The binder covers a patch of a bacterial SMC domain protein where strands meet a piece of helix and several loops, a surface that mixes nonpolar and polar side chains. The binder is a 77-residue minibinder that faces this patch mainly with its first helix and third strand.

Target sequence: MLQRLYVNNFRCLENFELTIKGISSALLIGKNGLGKSTIATALEVIQSIGRGINKVGQLVNSKDFTRGRSDVPIRFEIEVLLKDKLYKYVLALELPEKFKELRVSEEQLLVSGEPIYSRKEAQVTLYTSSQNREAQFLVDWHLVALPVIQEQSETDPLRIFKTWLARMIILAPIPSLMTGVSNGETLEPKRDASNFGEWFSGLLGRYPASYTLFDKYLREIMPDIMDVQNELIGKDFKSMVVRFEENHANLSVNFQDLSDGEKCFFLCAVVLAANKFYGPLFCFWDEPDNYLSISEVGHFIASLRQSFKNNGQILVTSHNPEAIRKFSNENTLVIDRKSHLEPTLIRLLSDIPVTGDLINALIGGDIEL

Starting binder: MNVLKSFFQLMEEADKEAPGQWVLAILYENKDGEKYQETFYEPTEDDIEKKYEDFVENKDEDDFILYKYIFKAEKQN

This is the structural model for those sequences.
Amino acid sequence: MLQRLYVNNFRCLENFELTIKGISSALLIGKNGLGKSTIATALEVIQSIGRGINKVGQLVNSKDFTRGRSDVPIRFEIEVLLKDKLYKYVLALELPEKFKELRVSEEQLLVSGEPIYSRKEAQVTLYTSSQNREAQFLVDWHLVALPVIQEQSETDPLRIFKTWLARMIILAPIPSLMTGVSNGETLEPKRDASNFGEWFSGLLGRYPASYTLFDKYLREIMPDIMDVQNELIGKDFKSMVVRFEENHANLSVNFQDLSDGEKCFFLCAVVLAANKFYGPLFCFWDEPDNYLSISEVGHFIASLRQSFKNNGQILVTSHNPEAIRKFSNENTLVIDRKSHLEPTLIRLLSDIPVTGDLINALIGGDIEL
Amino acid sequence: MNVLKSFFQLMEEADKEAPGQWVLAILYENKDGEKYQETFYEPTEDDIEKKYEDFVENKDEDDFILYKYIFKAEKQN
Repeated sequence: MLQRLYVNNFRCLENFELTIKGISSALLIGKNGLGKSTIATALEVIQSIGRGINKVGQLVNSKDFTRGRSDVPIRFEIEVLLKDKLYKYVLALELPEKFKELRVSEEQLLVSGEPIYSRKEAQVTLYTSSQNREAQFLVDWHLVALPVIQEQSETDPLRIFKTWLARMIILAPIPSLMTGVSNGETLEPKRDASNFGEWFSGLLGRYPASYTLFDKYLREIMPDIMDVQNELIGKDFKSMVVRFEENHANLSVNFQDLSDGEKCFFLCAVVLAANKFYGPLFCFWDEPDNYLSISEVGHFIASLRQSFKNNGQILVTSHNPEAIRKFSNENTLVIDRKSHLEPTLIRLLSDIPVTGDLINALIGGDIEL
Repeated sequence: MNVLKSFFQLMEEADKEAPGQWVLAILYENKDGEKYQETFYEPTEDDIEKKYEDFVENKDEDDFILYKYIFKAEKQN
């Protein structure tokens, strides 16, 4: 379960600290342009490392320094509670004067406050508790060390942490890119959900029982759904086809021809199934209500929160008053920024001296209705 | 693609096969992103450093070194 994300000197984020300890579902609210998408981008950088991307130049670039200030390192810190142990990962990236390429200045992984490895520039120290023996080695300073260290076993903290990073679900879907066509299988959705077909195929291929949960969720929303087929359309290609049945009439619809709202319900069904069958997962979902009618939003958000209550964790953004009303002061985070030259701030709503006028002003100013 | 060993496995193997010797382990990847691991044993640190320099000089231009690990295998009692 994600506990803390700290980001310094990265795009609009300066000394930015997101804390969601013990919160299974949270809402992030604030005006557009205040850094909500940058939070997703920071999570994706760390996720890419867990997925094996080792080259610093593939993770960040020189334009990512806040206001071009390359004299201060870009810093990421993430704290995750996994199997009752606190994992802390620290990464600091620098661009020294006279150099053209970003490099690692500091990197650490700690479990329950004890280092698994620590790094200063190119020098890495790995602590092997089973033999009371250290390994000291050199990693090119243009590479992150985490993905190049070989794990010993399924219970190795390195493997546990990298797997959790790789399995994060980070979504800002673009329904027009969700075709439902697949050329392969994955358990790793793209942020825009353009590989939704591969994700559906991967989920069913790896966890066939997941179809039952998927089907149950969709029938609650679309009672006329008969089934969802994953039809072979070429040598290595499959296409999702949704079949409807009512009063002895049948209709087959290609997934890509569903409405944007219907595609988002299918996406939710896969998110919930993923969290159950290969979870618990962390999900960041940018405006999951964006394509839903007002009458659909409240129930959708309430169902989403209930599904994550005792398994996994979700952070959503929204501008919709109906979605906002489904959260409380203890699980709502407010993002604010005084100007483009000032840091992005984030606070738990329960920590702000609450007036009804303040809450209404935040909602009314960010949501024109 | 060869079998990639953890640092623990490298230490255990070296302590058994080459006690008291200096060990070089190199992890590298080719242009296609395939990872390879090479291990060398030499009597002295200077010999193992020279082994590294020879490896770097003789590798394919497109191969990229991910880590360099030099250590001394423990002596057996």

All structures here are computed, so every effect on binding is a prediction rather than a measurement. Each candidate adds a mutation to the parent, the best design so far.

Relative to the parent, is the M11R candidate predicted to bind more tightly or more loosely?

Far more loosely, so the parent stays. M11, in the binder's first helix, rests against target R133 and A135. With arginine there, the binder cannot be placed reliably on the target. A likely reason is that a nonpolar contact gives way to a positive charge beside the positive R133.

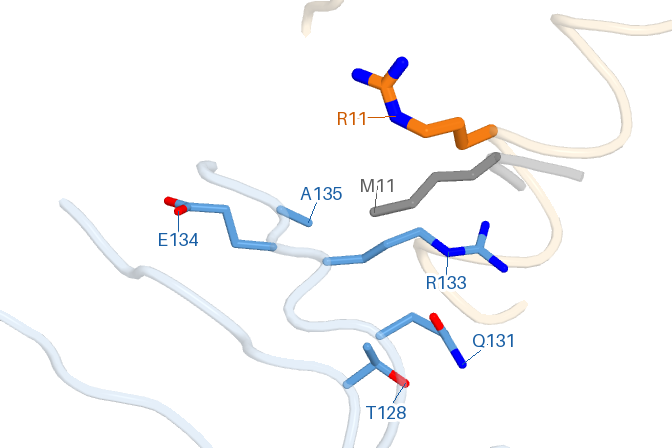
M11R, with the old side chain in gray, the new one in orange, and target residues including R133 and A135 in blue. Only one of the repeated predictions is pictured each time, with dashes for its possible hydrogen bonds; the text counts only contacts that most of the models share.

How does predicted binding shift, if at all, with L66T?

It shifts sharply downward, and the mutation is dropped. L66, on the binder's third strand, nestles against target L143 and V148, whereas the threonine candidate has no dependable bound structure. Threonine suits strands, but it is probably too short and polar to cover these hydrophobic residues.

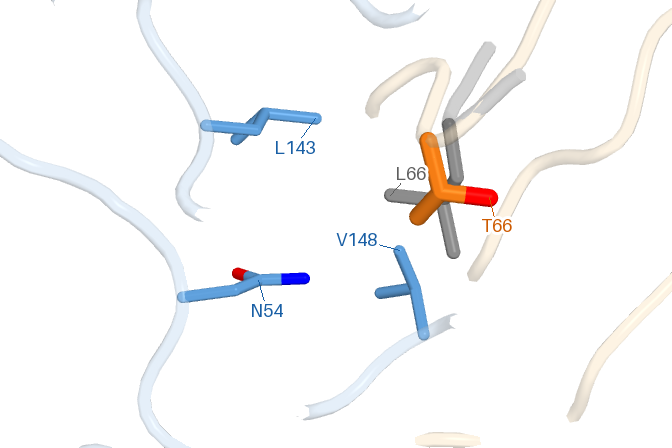
L66T with target N54, L143 and V148.

Is M11W better, worse or a tie in predicted binding?

A tie, so methionine stays. Tryptophan retains the contacts with target R133 and A135 and spreads onto T128, Q131 and E134. Elsewhere, binder L66 gains a backbone hydrogen bond with target D140, while binder F7 loses touch with target I149. Since a large aromatic fits at position 11, arginine's trouble is more likely charge than size.

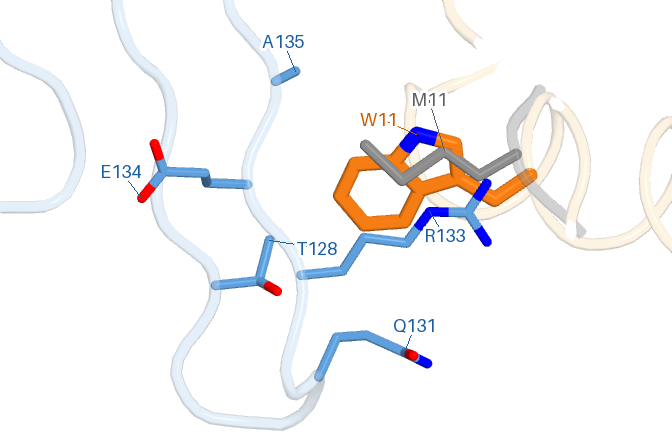
M11W with target T128, Q131, R133, E134 and A135.

Is F64M expected to weaken binding?

Yes, and the parent is retained. F64, on the binder's third strand, lies against target D140 and L143. Methionine still touches L143 but trades D140 for target K55, and binder L66 loses its own contact with L143. The rigid ring may organize this corner better than a flexible chain does.

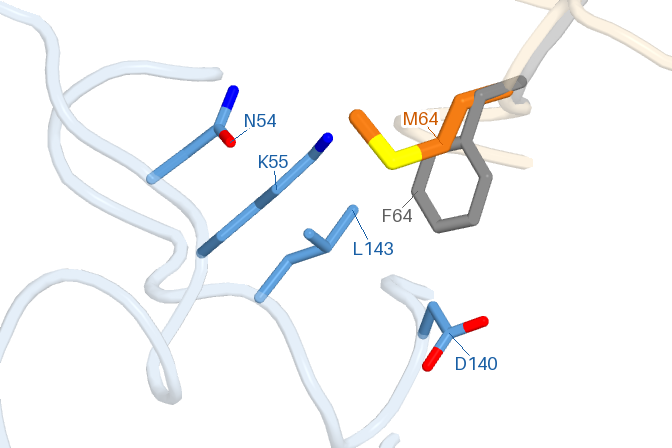
F64M with target N54, K55, D140 and L143.

E12T: keep or toss, going by predicted binding?

Toss; it worsens greatly. E12, in the binder's first helix, only grazes target Q131, yet the threonine candidate yields no trustworthy placement. So faint a contact does not explain the loss. Threonine branches close to the backbone and may unsettle the helix, or the negative charge may matter.

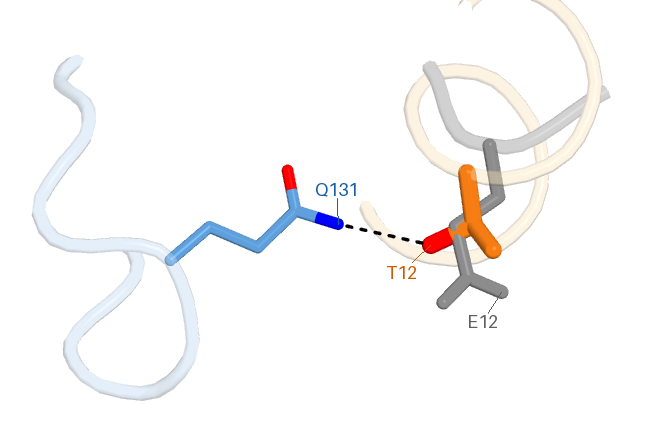
E12T with target Q131.

Compared with the parent, is K68T a tighter or a looser binder in the model?

Neither; predicted affinity is about the same, and lysine stays. Binder K68, on the third strand, meets target L138 through both packing and a backbone hydrogen bond. Threonine gives up the packing but preserves the bond, and a backbone bond appears between binder L66 and target D140. This position seems to contribute chiefly through its backbone.

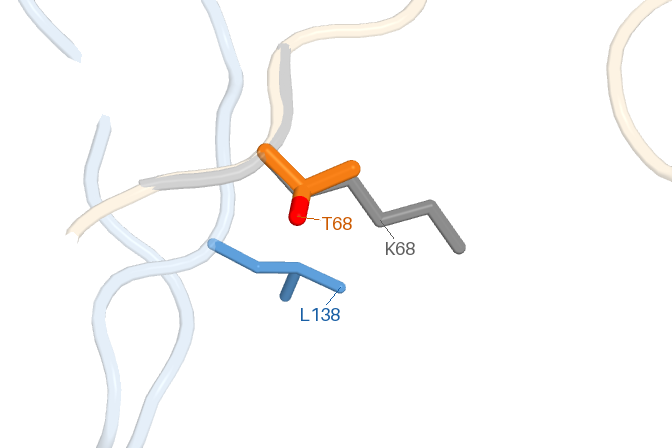
K68T with target L138.

Which way, if any, does Y69W move computed binding?

Steeply downward, so it is discarded. Y69, on the binder's third strand, lies across target A135, Q136 and F137, and tryptophan no longer reaches Q136. Binder M11, L66 and K68 also lose their packing against target A135, L143 and L138, respectively. The larger ring plausibly disturbs how the whole binder sits.

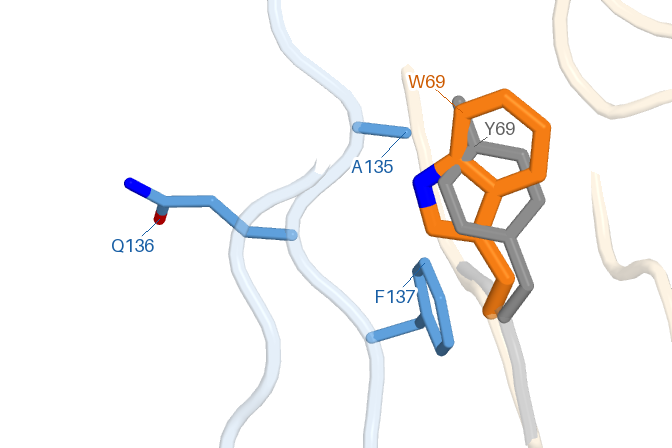
Y69W with target A135, Q136 and F137.

Better, worse or tie: which describes the prediction for L4F?

Worse, by a wide margin, and leucine remains. This residue, in the binder's opening loop, touches target Q150 as either leucine or phenylalanine, but binder Y67 loses contact with target F137. The bulkier side chain may nudge the interface, though the contacts hardly account for so large a drop.

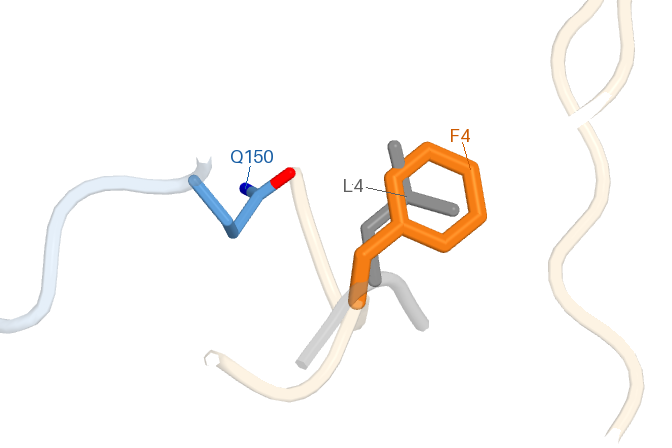
L4F with target Q150.

Does F7P make for a weaker binder in the model?

No, predicted binding is stronger, and this candidate becomes the parent. F7, at the start of the binder's first helix, contacts target L126, A135, F137 and I149. Proline holds on to just L126 and F137, but binder Y67 now reaches target V139, and binder L66 forms the backbone bond with target D140.

Proline is often comfortable at the start of a helix, and its compact ring may let the third strand settle against the target. The D140 bond is unlikely to be the whole explanation, since it also appears with M11W and K68T, which only tie.

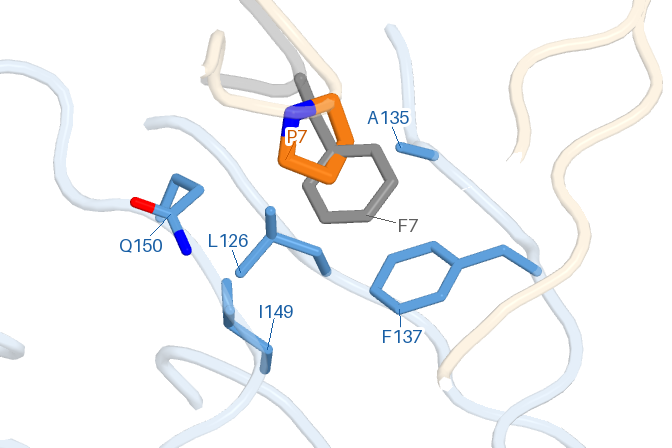
F7P with target L126, A135, F137, I149 and Q150.

Relative to the new parent, is S6N predicted to be tighter or looser?

Neither; it roughly matches the parent, which is kept. S6, in the loop before the binder's first helix, touches target Q150. Asparagine adds a hydrogen bond to the Q150 backbone and a contact with target Q152. The new bond may merely repay the cost of taking polar groups away from water.

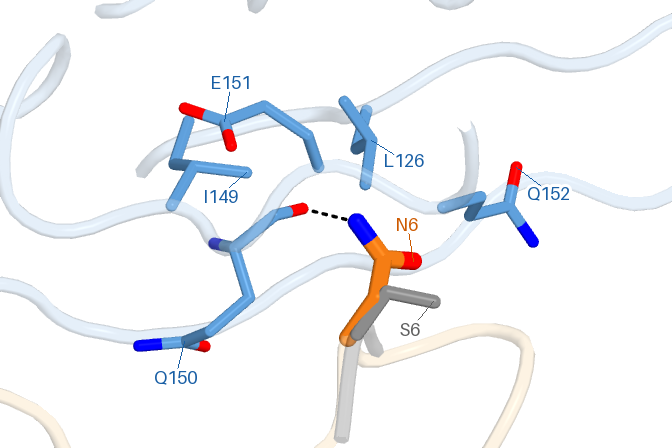
S6N with target residues including Q150, E151 and Q152.

How, if at all, does Q9E shift modelled binding?

It shows no clear shift, so glutamine stays. Q9, in the binder's first helix, brushes target E151 and Q152, and glutamate brushes only Q152. The position is probably too peripheral for the added charge to count.

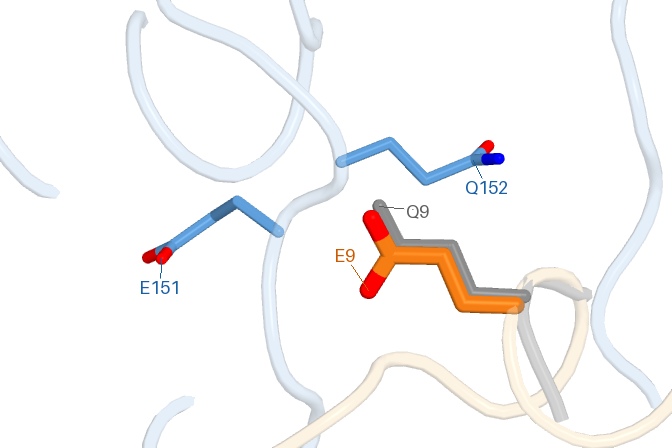
Q9E with target E151 and Q152.

Would you tag Y67W as better, worse or a tie for predicted binding?

Better, and it joins F7P in the parent. Y67, on the binder's third strand, sits against target F137, V139 and V148. Tryptophan preserves those contacts and adds a hydrogen bond to the V148 backbone. Its ring offers a broad nonpolar face along with an NH donor, a combination that appears to suit this hydrophobic patch.

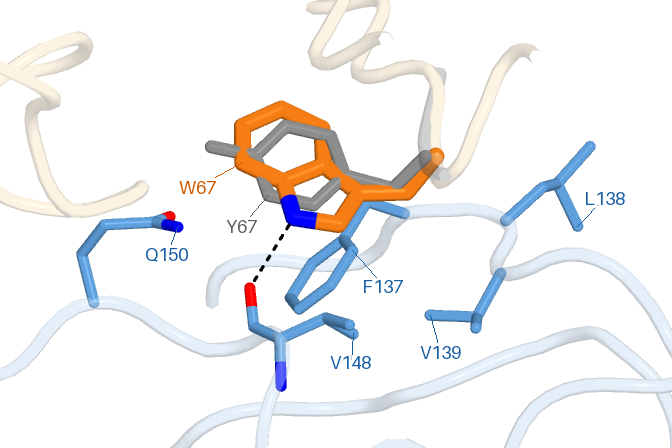
Y67W with target residues including F137, V139 and V148.

Is M11R expected to weaken a parent that carries F7P and Y67W?

Yes, severely, and it is again set aside. Binder M11 contacts target R133 and A135, but with arginine the binder moves, and R11 instead touches target K338 and forms a salt bridge with target E342. Binder E12 loses its hydrogen bond to target Q131, binder D15 its salt bridge with R133, and binder F64 its contact with target D140. The displacement fits the idea that positive charge is unwelcome beside R133.

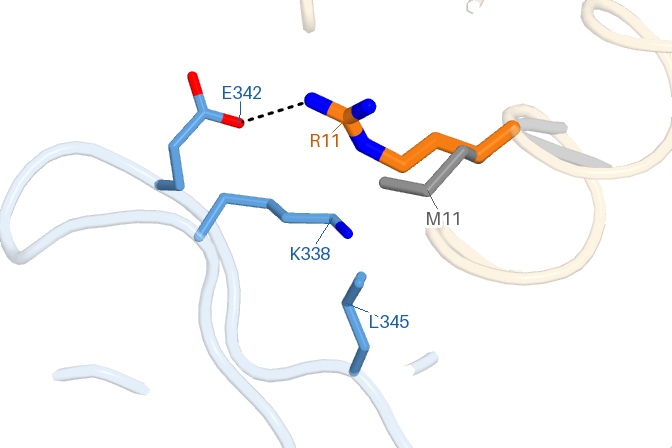
M11R with target K338, E342 and L345, the parent binder overlaid on the candidate's position.

S6N on this same parent: keep or toss?

Either; predicted binding is essentially unaffected, and the parent stands. Where binder S6 touches target Q150, asparagine again adds a bond to that residue's backbone and a contact with target Q152. This time binder E12 also loses its hydrogen bond to target Q131, so the polar gains and losses may cancel.

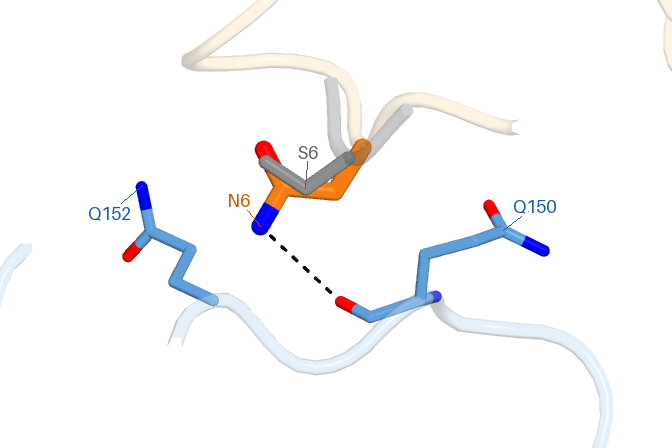
S6N with target Q150 and Q152.

The best design overall carries F7P and Y67W. It is predicted to bind better than the starting binder, and its interface is modelled with confidence.

Final binder: MNVLKSPFQLMEEADKEAPGQWVLAILYENKDGEKYQETFYEPTEDDIEKKYEDFVENKDEDDFILWKYIFKAEKQN

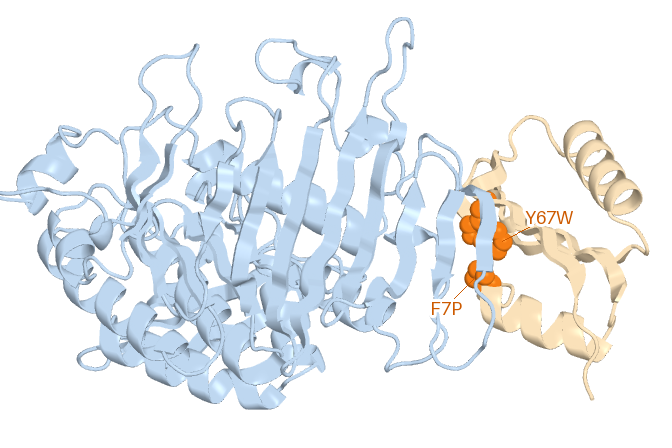
The final complex, with the target in pale blue, the binder in pale orange, and the side chains changed by F7P and Y67W as orange spheres.

Against this target, the predictions favor a binder strand that pairs its backbone with target L138 and D140, through binder positions 68 and 66, while covering the nearby hydrophobic residues. On that strand they prefer F64 and L66 against target L143, W67 against target F137, V139 and V148, and Y69 across target A135 to F137. Position 68 accepts lysine or threonine.

In the binder's helix, they favor a compact proline at 7 and an uncharged, largely nonpolar side chain at 11, either methionine or tryptophan. Binder E12 bonds to target Q131 and is worth retaining. The final model also shows binder F8 packing broadly and binder D15 and E74 pairing with target R133, although no candidate tests these positions.

The predictions argue against arginine at binder position 11, threonine at 12 or 66, methionine at 64, and the bulkier phenylalanine at 4 or tryptophan at 69. The polar swaps at 6 and 9 are tolerated but bring no expected gain.